Single substitutions in a nanobody modelled against a RelE/ParE family toxin

The starting design was a nanobody (VHH) modelled against a type II toxin-antitoxin system RelE/ParE family toxin from Bacteroidota, possibly a single domain of the protein. All structures and binding outcomes described here were computed, and none was measured.

Target sequence: MRVNWSKAALSQLEKALDFISGQGFIDYAIEVEDGIVSRIENLPENYNIYPIDKYKNGNDGSFRAFEFNEYRVSYRIKKSEIKILRIRHTSRKPLNY

Starting nanobody sequence: QVQLQESGGGLVQAGGSLRLSCTYSGQTSDIGRMGWFRQAPGKERETVATILLSLGIPQYADAVKGRFTISRDNAKDTVYLEMNSLKPEDTAVYYCASLREGYGISSVDNWGQGTQVTVSS

Residues are numbered sequentially along each chain, without an antibody numbering scheme. The nanobody sat on a largely helical, acidic face of the target. Its CDR1 residue Arg33 lay against target Ile30 and formed salt bridges with Glu33 and Asp34. In CDR2, Thr50 touched Ile30, Leu52 touched Glu33 and Val37, Leu55 touched Trp5 and Leu10, and Ile57 touched Leu13 and Glu14, while Gln59 reached several residues from Leu17 to Glu33. From the framework, Thr47 met target Ile26, and Lys65 made polar contacts with Asp18 and Ser21. Glu101 in CDR3 lay near target Glu41.

Each trial made one substitution in the nanobody and was compared with the parent, meaning the best design up to that point.

Trial 1. Gln59 to Trp changed a CDR2 residue that lay against target Leu17, Ile26, Ala29 and Ile30, and hydrogen-bonded to Glu33 and the Ile30 backbone. The variant was far less likely to bind, by the model. It could not be placed on the target with confidence. The indole ring was probably too large for this enclosed position and unable to reproduce the amide's hydrogen bonds.

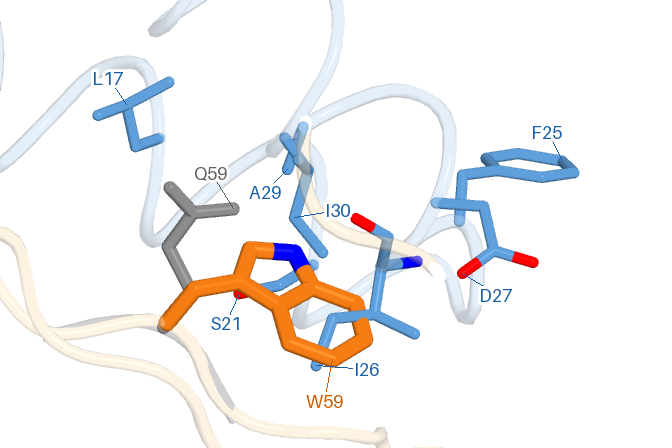
Gln59 to Trp, laid onto the parent's pose near target Leu17, Ile26, Ala29 and Ile30, with the old side chain in gray, the new one in orange and target residues in blue. Each close-up shows one of several predicted models, with close polar atoms joined by dashes; the discussion ignores those that don't recur across predictions.

Trial 2. Leu52 to Arg altered a CDR2 residue that rested on target Glu33 and Val37. Computed binding was essentially unchanged, and the parent was retained. Arginine kept the Val37 contact and added salt bridges to Glu33 and Asp34. The cost of taking a charged group out of water may have offset those ion pairs.

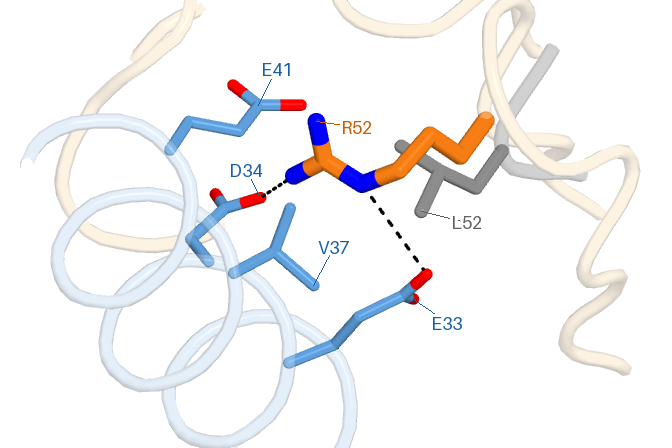
Leu52 to Arg, with target Glu33, Asp34, Val37 and Glu41.

Trial 3. Gln59 to Asp returned to the residue lying among target Leu17, Ile26, Ala29 and Ile30 and bonded to Glu33. The substitution was predicted to impair binding severely. No reliable complex emerged. Aspartate is shorter, lacks a side-chain hydrogen-bond donor and would bring negative charge near Glu33. Together with the tryptophan result, this suggested a need for glutamine's size and neutral polarity.

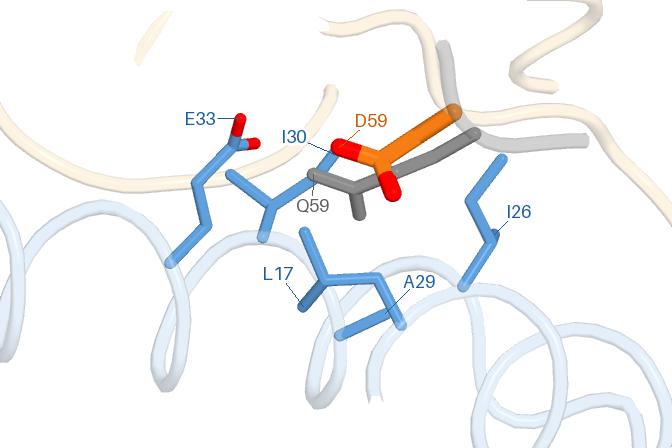
Gln59 to Asp, with target Leu17, Ile26, Ala29, Ile30 and Glu33.

Trial 4. Leu99 to Thr changed a CDR3 residue with no persistent target contact. The variant scored above the parent and replaced it. Threonine made no steady contact either, but nanobody Glu101 no longer lay close to the like charge of target Glu41. An indirect effect on the loop was possible, although the contacts did not establish a cause.

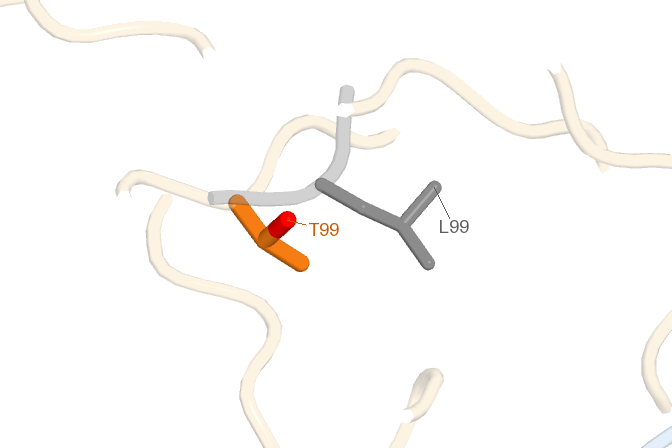
Leu99 to Thr, with no target residue near enough to be drawn.

Trial 5. Ile57 to Thr replaced a CDR2 side chain that touched target Leu13 and Glu14. Computed binding went up, and the substitution was carried forward alongside Thr99. Threonine retained the Glu14 contact, gave up Leu13 and formed a hydrogen bond to Glu33. It probably suited this partly acidic patch because it added a hydroxyl while keeping isoleucine's branched shape.

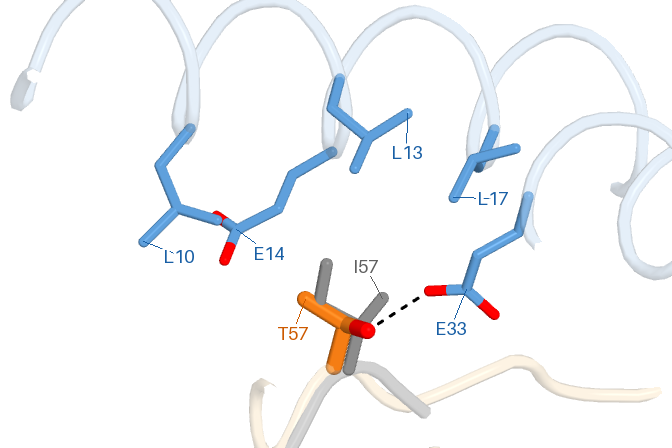
Ile57 to Thr, with target Leu10, Leu13, Glu14, Leu17 and Glu33.

Trial 6. Gly104 to Ser added a side chain at a CDR3 position that had no regular contact with the target. The variant scored about level with the parent and was not kept. Serine also stayed clear of the target, so the loop appeared to accommodate a small side chain without gaining from it.

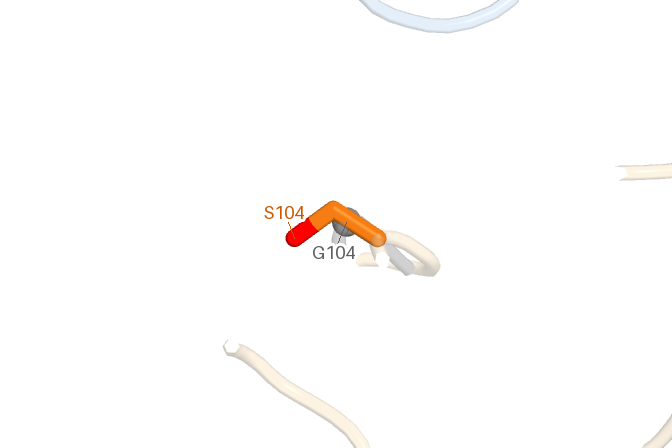
Gly104 to Ser, with no target residue within drawing range.

Trial 7. Arg33 to Lys exchanged the CDR1 residue that lay on target Ile30 and paired with Glu33 and Asp34. This was computed to be strongly unfavorable. The model found no dependable binding arrangement, even though the positive charge was preserved. Arginine's broad, flat guanidinium group can engage two carboxylates at once, a geometry that lysine's single amino group probably could not match.

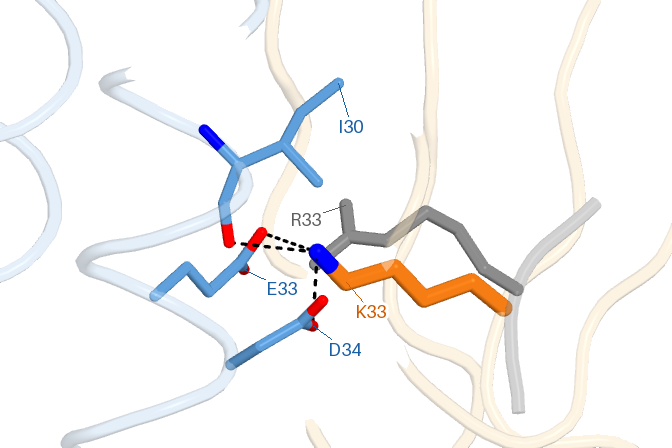
Arg33 to Lys, with target Ile30, Glu33 and Asp34.

Trial 8. Thr50 to Asp changed a CDR2 residue in contact with target Ile30. Computed binding fell sharply, and the position of the nanobody became uncertain. A carboxylate would be poorly hydrated against isoleucine, and the acidic residues nearby on the target may have added repulsion.

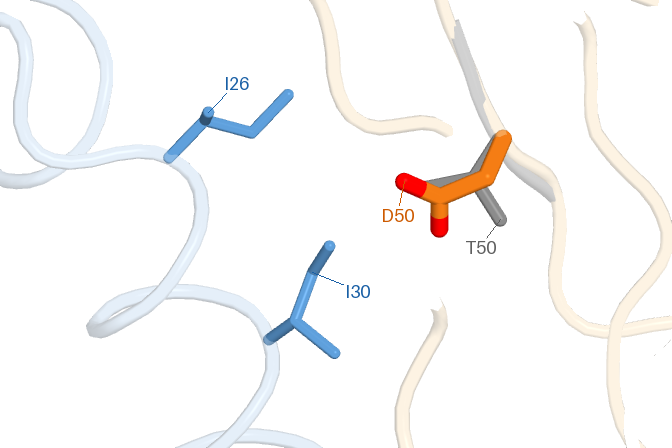
Thr50 to Asp, laid onto the parent's pose, with target Ile26 and Ile30.

Trial 9. Thr50 to Trp put a large aromatic residue at the same point of contact with target Ile30. The variant scored far below the parent. It too lacked a trustworthy pose. Since neither charge nor bulk was accepted, the space beside Ile30 seemed to call for a small, uncharged side chain.

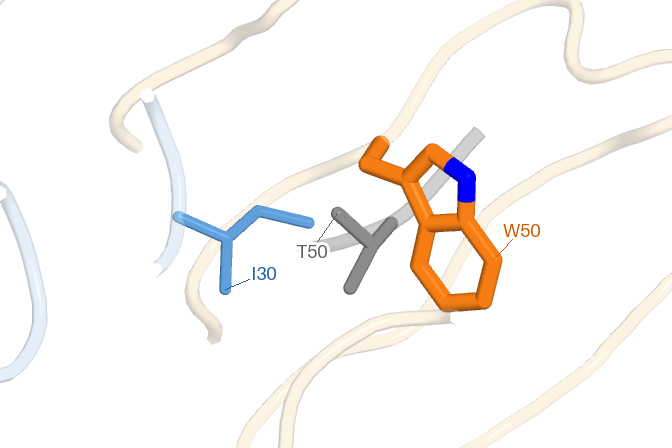
Thr50 to Trp, with target Ile30.

Trial 10. Tyr103 to Arg replaced a CDR3 ring that rested on target Ile30. The substitution was predicted to improve binding, and the variant became the parent. Arginine only grazed Asp34, but contacts shifted elsewhere. Nanobody Thr47 gained a hydrogen bond to target Asp27, and Glu101 again approached Glu41. Nanobody Gln59 lost its Ala29 contact and its hydrogen bond to Glu33, and the Gly102 backbone lost a hydrogen bond to Asp34. General attraction to the acidic surface may have helped, but these mixed changes offered no single explanation.

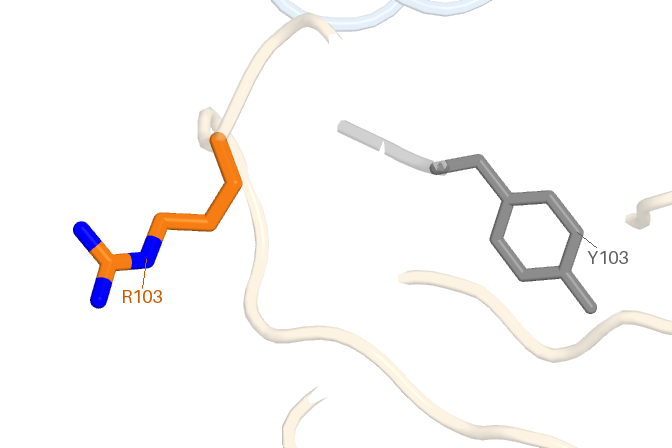
Tyr103 to Arg, with the earlier nanobody laid onto the new pose and no target residue close enough to be drawn.

Trial 11. Leu55 to Trp enlarged a CDR2 residue that now lay against target Trp5, on a strand, and Val37, on a helix. By the model, binding became much less likely. No well-defined complex was obtained. Leucine probably fitted the hydrophobic space between these residues, whereas a rigid double ring would have crowded it.

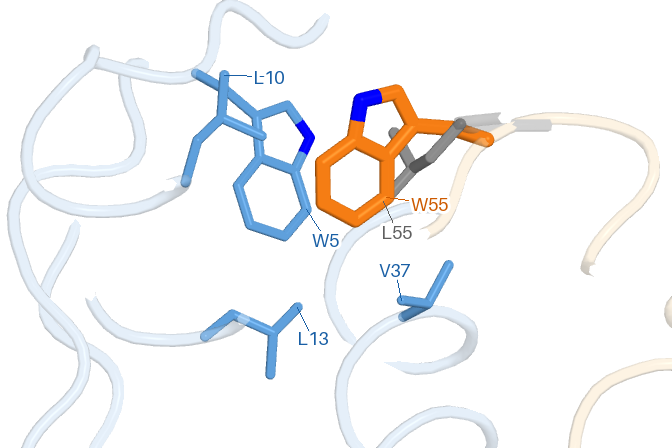
Leu55 to Trp, with target Trp5, Leu10, Leu13 and Val37.

Trial 12. Glu101 to Asp shortened the acidic CDR3 side chain near target Glu41. The change was computed to be roughly neutral, and the parent stood. Aspartate remained close to Glu41, so the pairing of like charges persisted and side-chain length seemed to matter little.

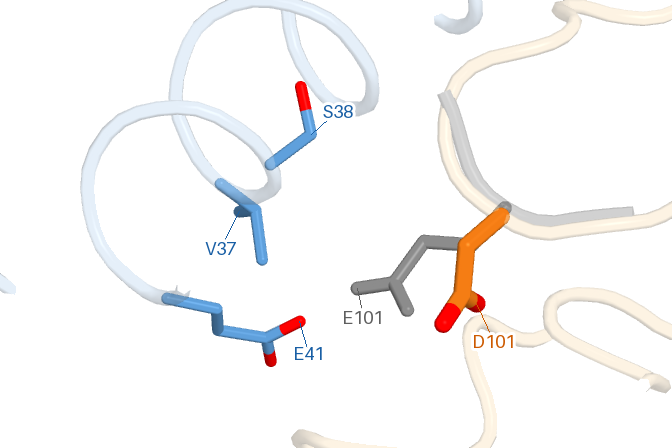
Glu101 to Asp, with target Val37, Ser38 and Glu41.

Trial 13. Thr57 to Gly removed the CDR2 side chain that hydrogen-bonded to target Glu33. A large drop in computed binding followed. Glycine made only marginal contact with Glu33, and nanobody Gln59 lost its packing against Ile30. Isoleucine had served here without that hydrogen bond, so the loss probably also reflected missing bulk and a more flexible backbone.

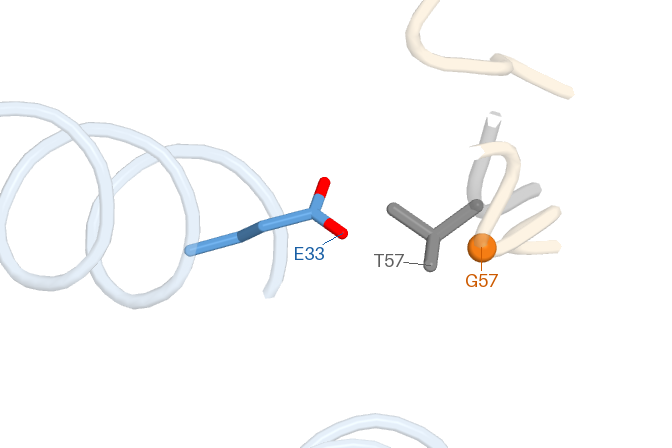
Thr57 to Gly, with target Glu33.

Trial 14. Thr50 to Asp was repeated in the current parent, which carried Thr57 and Arg103 and in which Thr50 still touched target Ile30. The substitution was again computed to be highly unfavorable. The model could not settle on a pose, suggesting that the intervening changes had made no allowance for a charge beside Ile30.

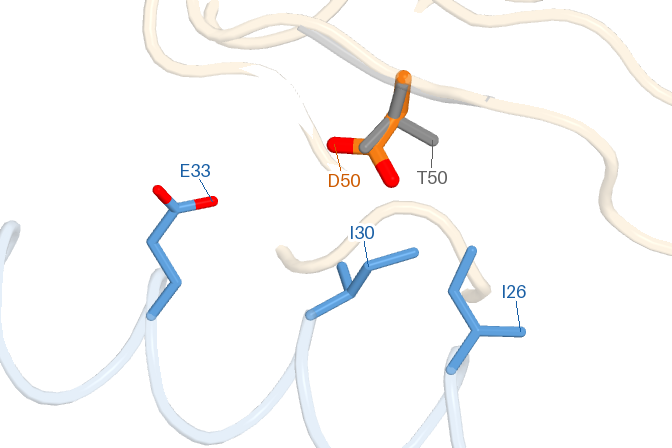
Thr50 to Asp, laid onto the current parent's pose, with target Ile26, Ile30 and Glu33.

Trial 15. Ser54 to Pro changed a CDR2 residue that formed a hydrogen bond with target Glu41 in the parent. The variant scored far lower. Proline had no lasting contact with the target. It offers neither a hydroxyl nor a backbone NH to a carboxylate, and its ring may also have distorted the loop next to nanobody Leu55.

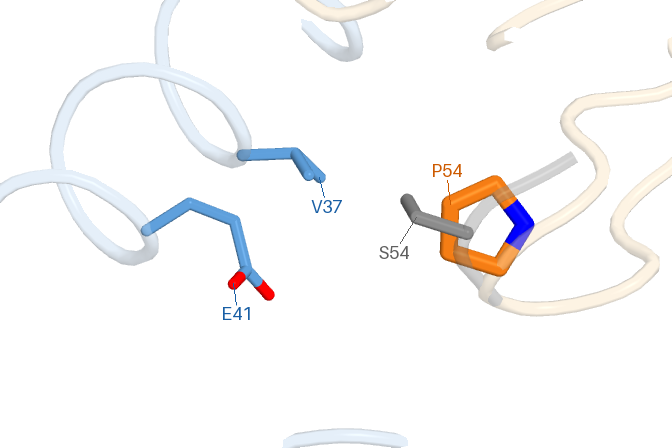
Ser54 to Pro, with target Val37 and Glu41.

Trial 16. Glu101 to Gln neutralized the CDR3 charge near target Glu41 while preserving side-chain length. The model judged the variant about as likely to bind as the parent, and it was not adopted. Glutamine removed the like-charge pairing but formed no steady contact. Any repulsion was therefore probably weak, and its relief was a doubtful explanation for the gain in trial 4.

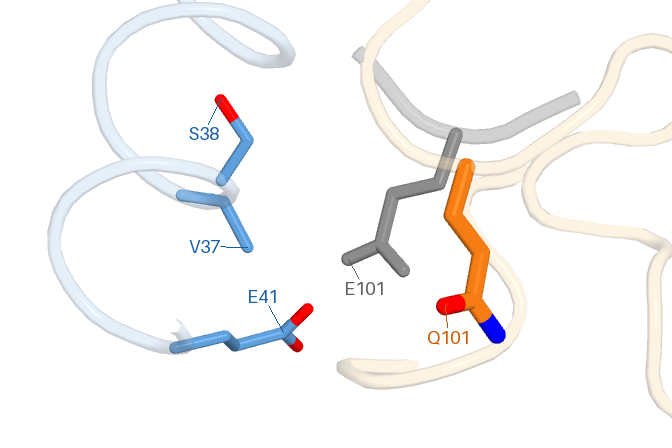
Glu101 to Gln, with target Val37, Ser38 and Glu41.

Trial 17. Ile105 to Trp enlarged a CDR3 residue that only brushed target Asp27. Computed binding went down, and the parent was retained. Tryptophan did pack against Ile30, so the new contact did not account for the result. Accommodating the ring may have strained the loop or crowded other nanobody residues around Ile30.

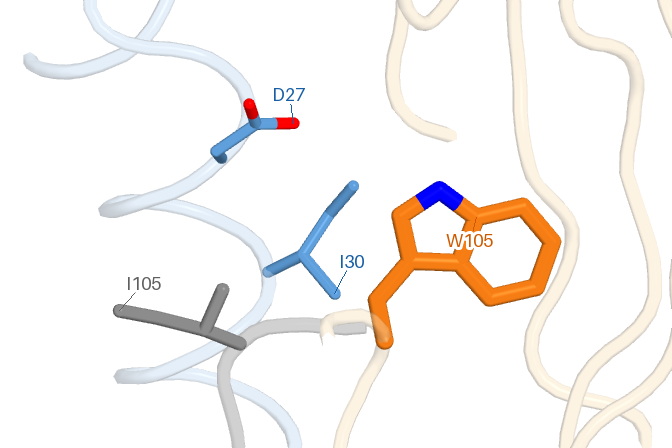
Ile105 to Trp, with the earlier nanobody laid onto the new pose beside target Asp27 and Ile30.

Trial 18. Leu52 to Phe introduced a ring at the CDR2 position touching target Glu33 and Val37. This was predicted to impair binding greatly. The resulting complex was too uncertain to interpret. Because the longer but flexible arginine had been tolerated in an earlier parent, the ring's width and rigidity were a likelier problem than size alone.

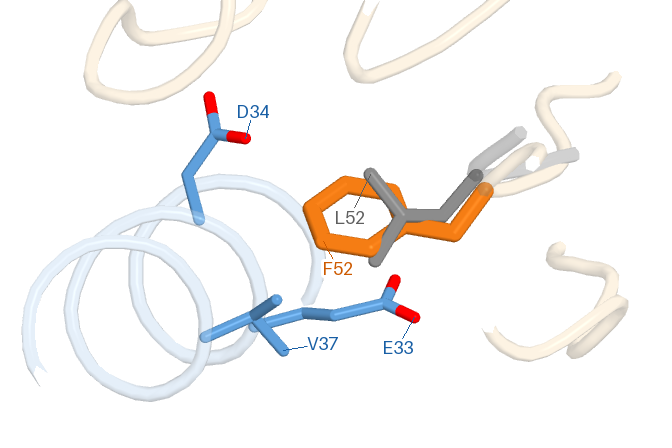
Leu52 to Phe, with target Glu33, Asp34 and Val37.

Trial 19. Leu53 to Phe introduced a ring at the neighboring CDR2 position, which had no sustained target contact. The substitution was computed to be favorable and was kept. Phenylalanine likewise stayed off the target, and nanobody Gln59 lost its contact with Ile26. The contacts did not explain the gain, which may have arisen from packing within the nanobody.

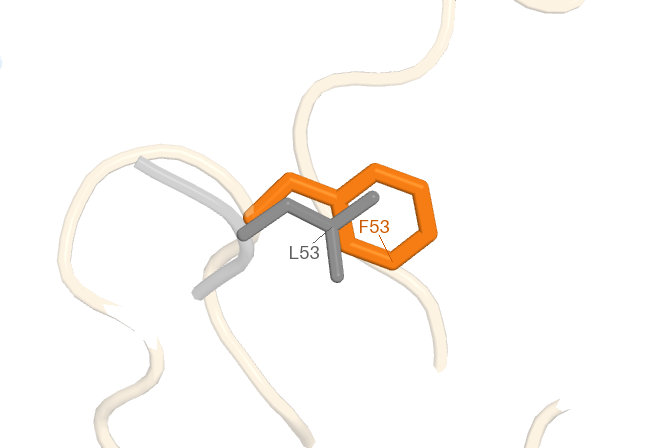
Leu53 to Phe, with no target residue near enough to appear.

The best design overall came from trial 19 and carried Leu53 to Phe, Ile57 to Thr, Leu99 to Thr and Tyr103 to Arg. It scored far above the starting design in predicted binding, and its interface was modelled with confidence.

Final nanobody sequence: QVQLQESGGGLVQAGGSLRLSCTYSGQTSDIGRMGWFRQAPGKERETVATILFSLGTPQYADAVKGRFTISRDNAKDTVYLEMNSLKPEDTAVYYCASTREGRGISSVDNWGQGTQVTVSS

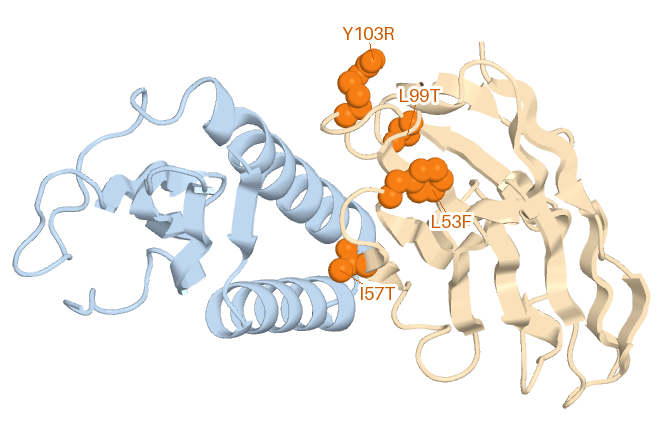
The whole final complex, with the target in pale blue, the nanobody in pale orange and the side chains that differ from the start as orange spheres.

The predictions favored a binder that fitted closely around target Ile30 and supplied hydrogen-bond donors to the surrounding acidic residues. On the nanobody, this meant arginine at 33 for Glu33 and Asp34, a small uncharged threonine at 50 against Ile30, and glutamine at 59 against Leu17, Ile30 and Glu33. Hydroxyl side chains suited positions 54 and 57, facing Glu41 and Glu33, and leucines at 52 and 55 covered Val37 and Trp5, with arginine also tolerated at 52. Nanobody Thr47, Ala61, Asp62 and Lys65 extended the final interface over target Asp18 to Asp27, though none was varied, and Gly104 and Ile105 added contacts with Asp34, Asp27 and Ile30. Phe53, Thr99 and Arg103 were favored despite little or no direct contact, while the charge at 101 mattered little.

The predictions argued against bulky aromatic residues at 50, 52, 55, 59 and 105, aspartate at 50 or 59, lysine at 33, proline at 54 and glycine at 57. At the center of this site, the model preferred well-fitting side chains to larger ones.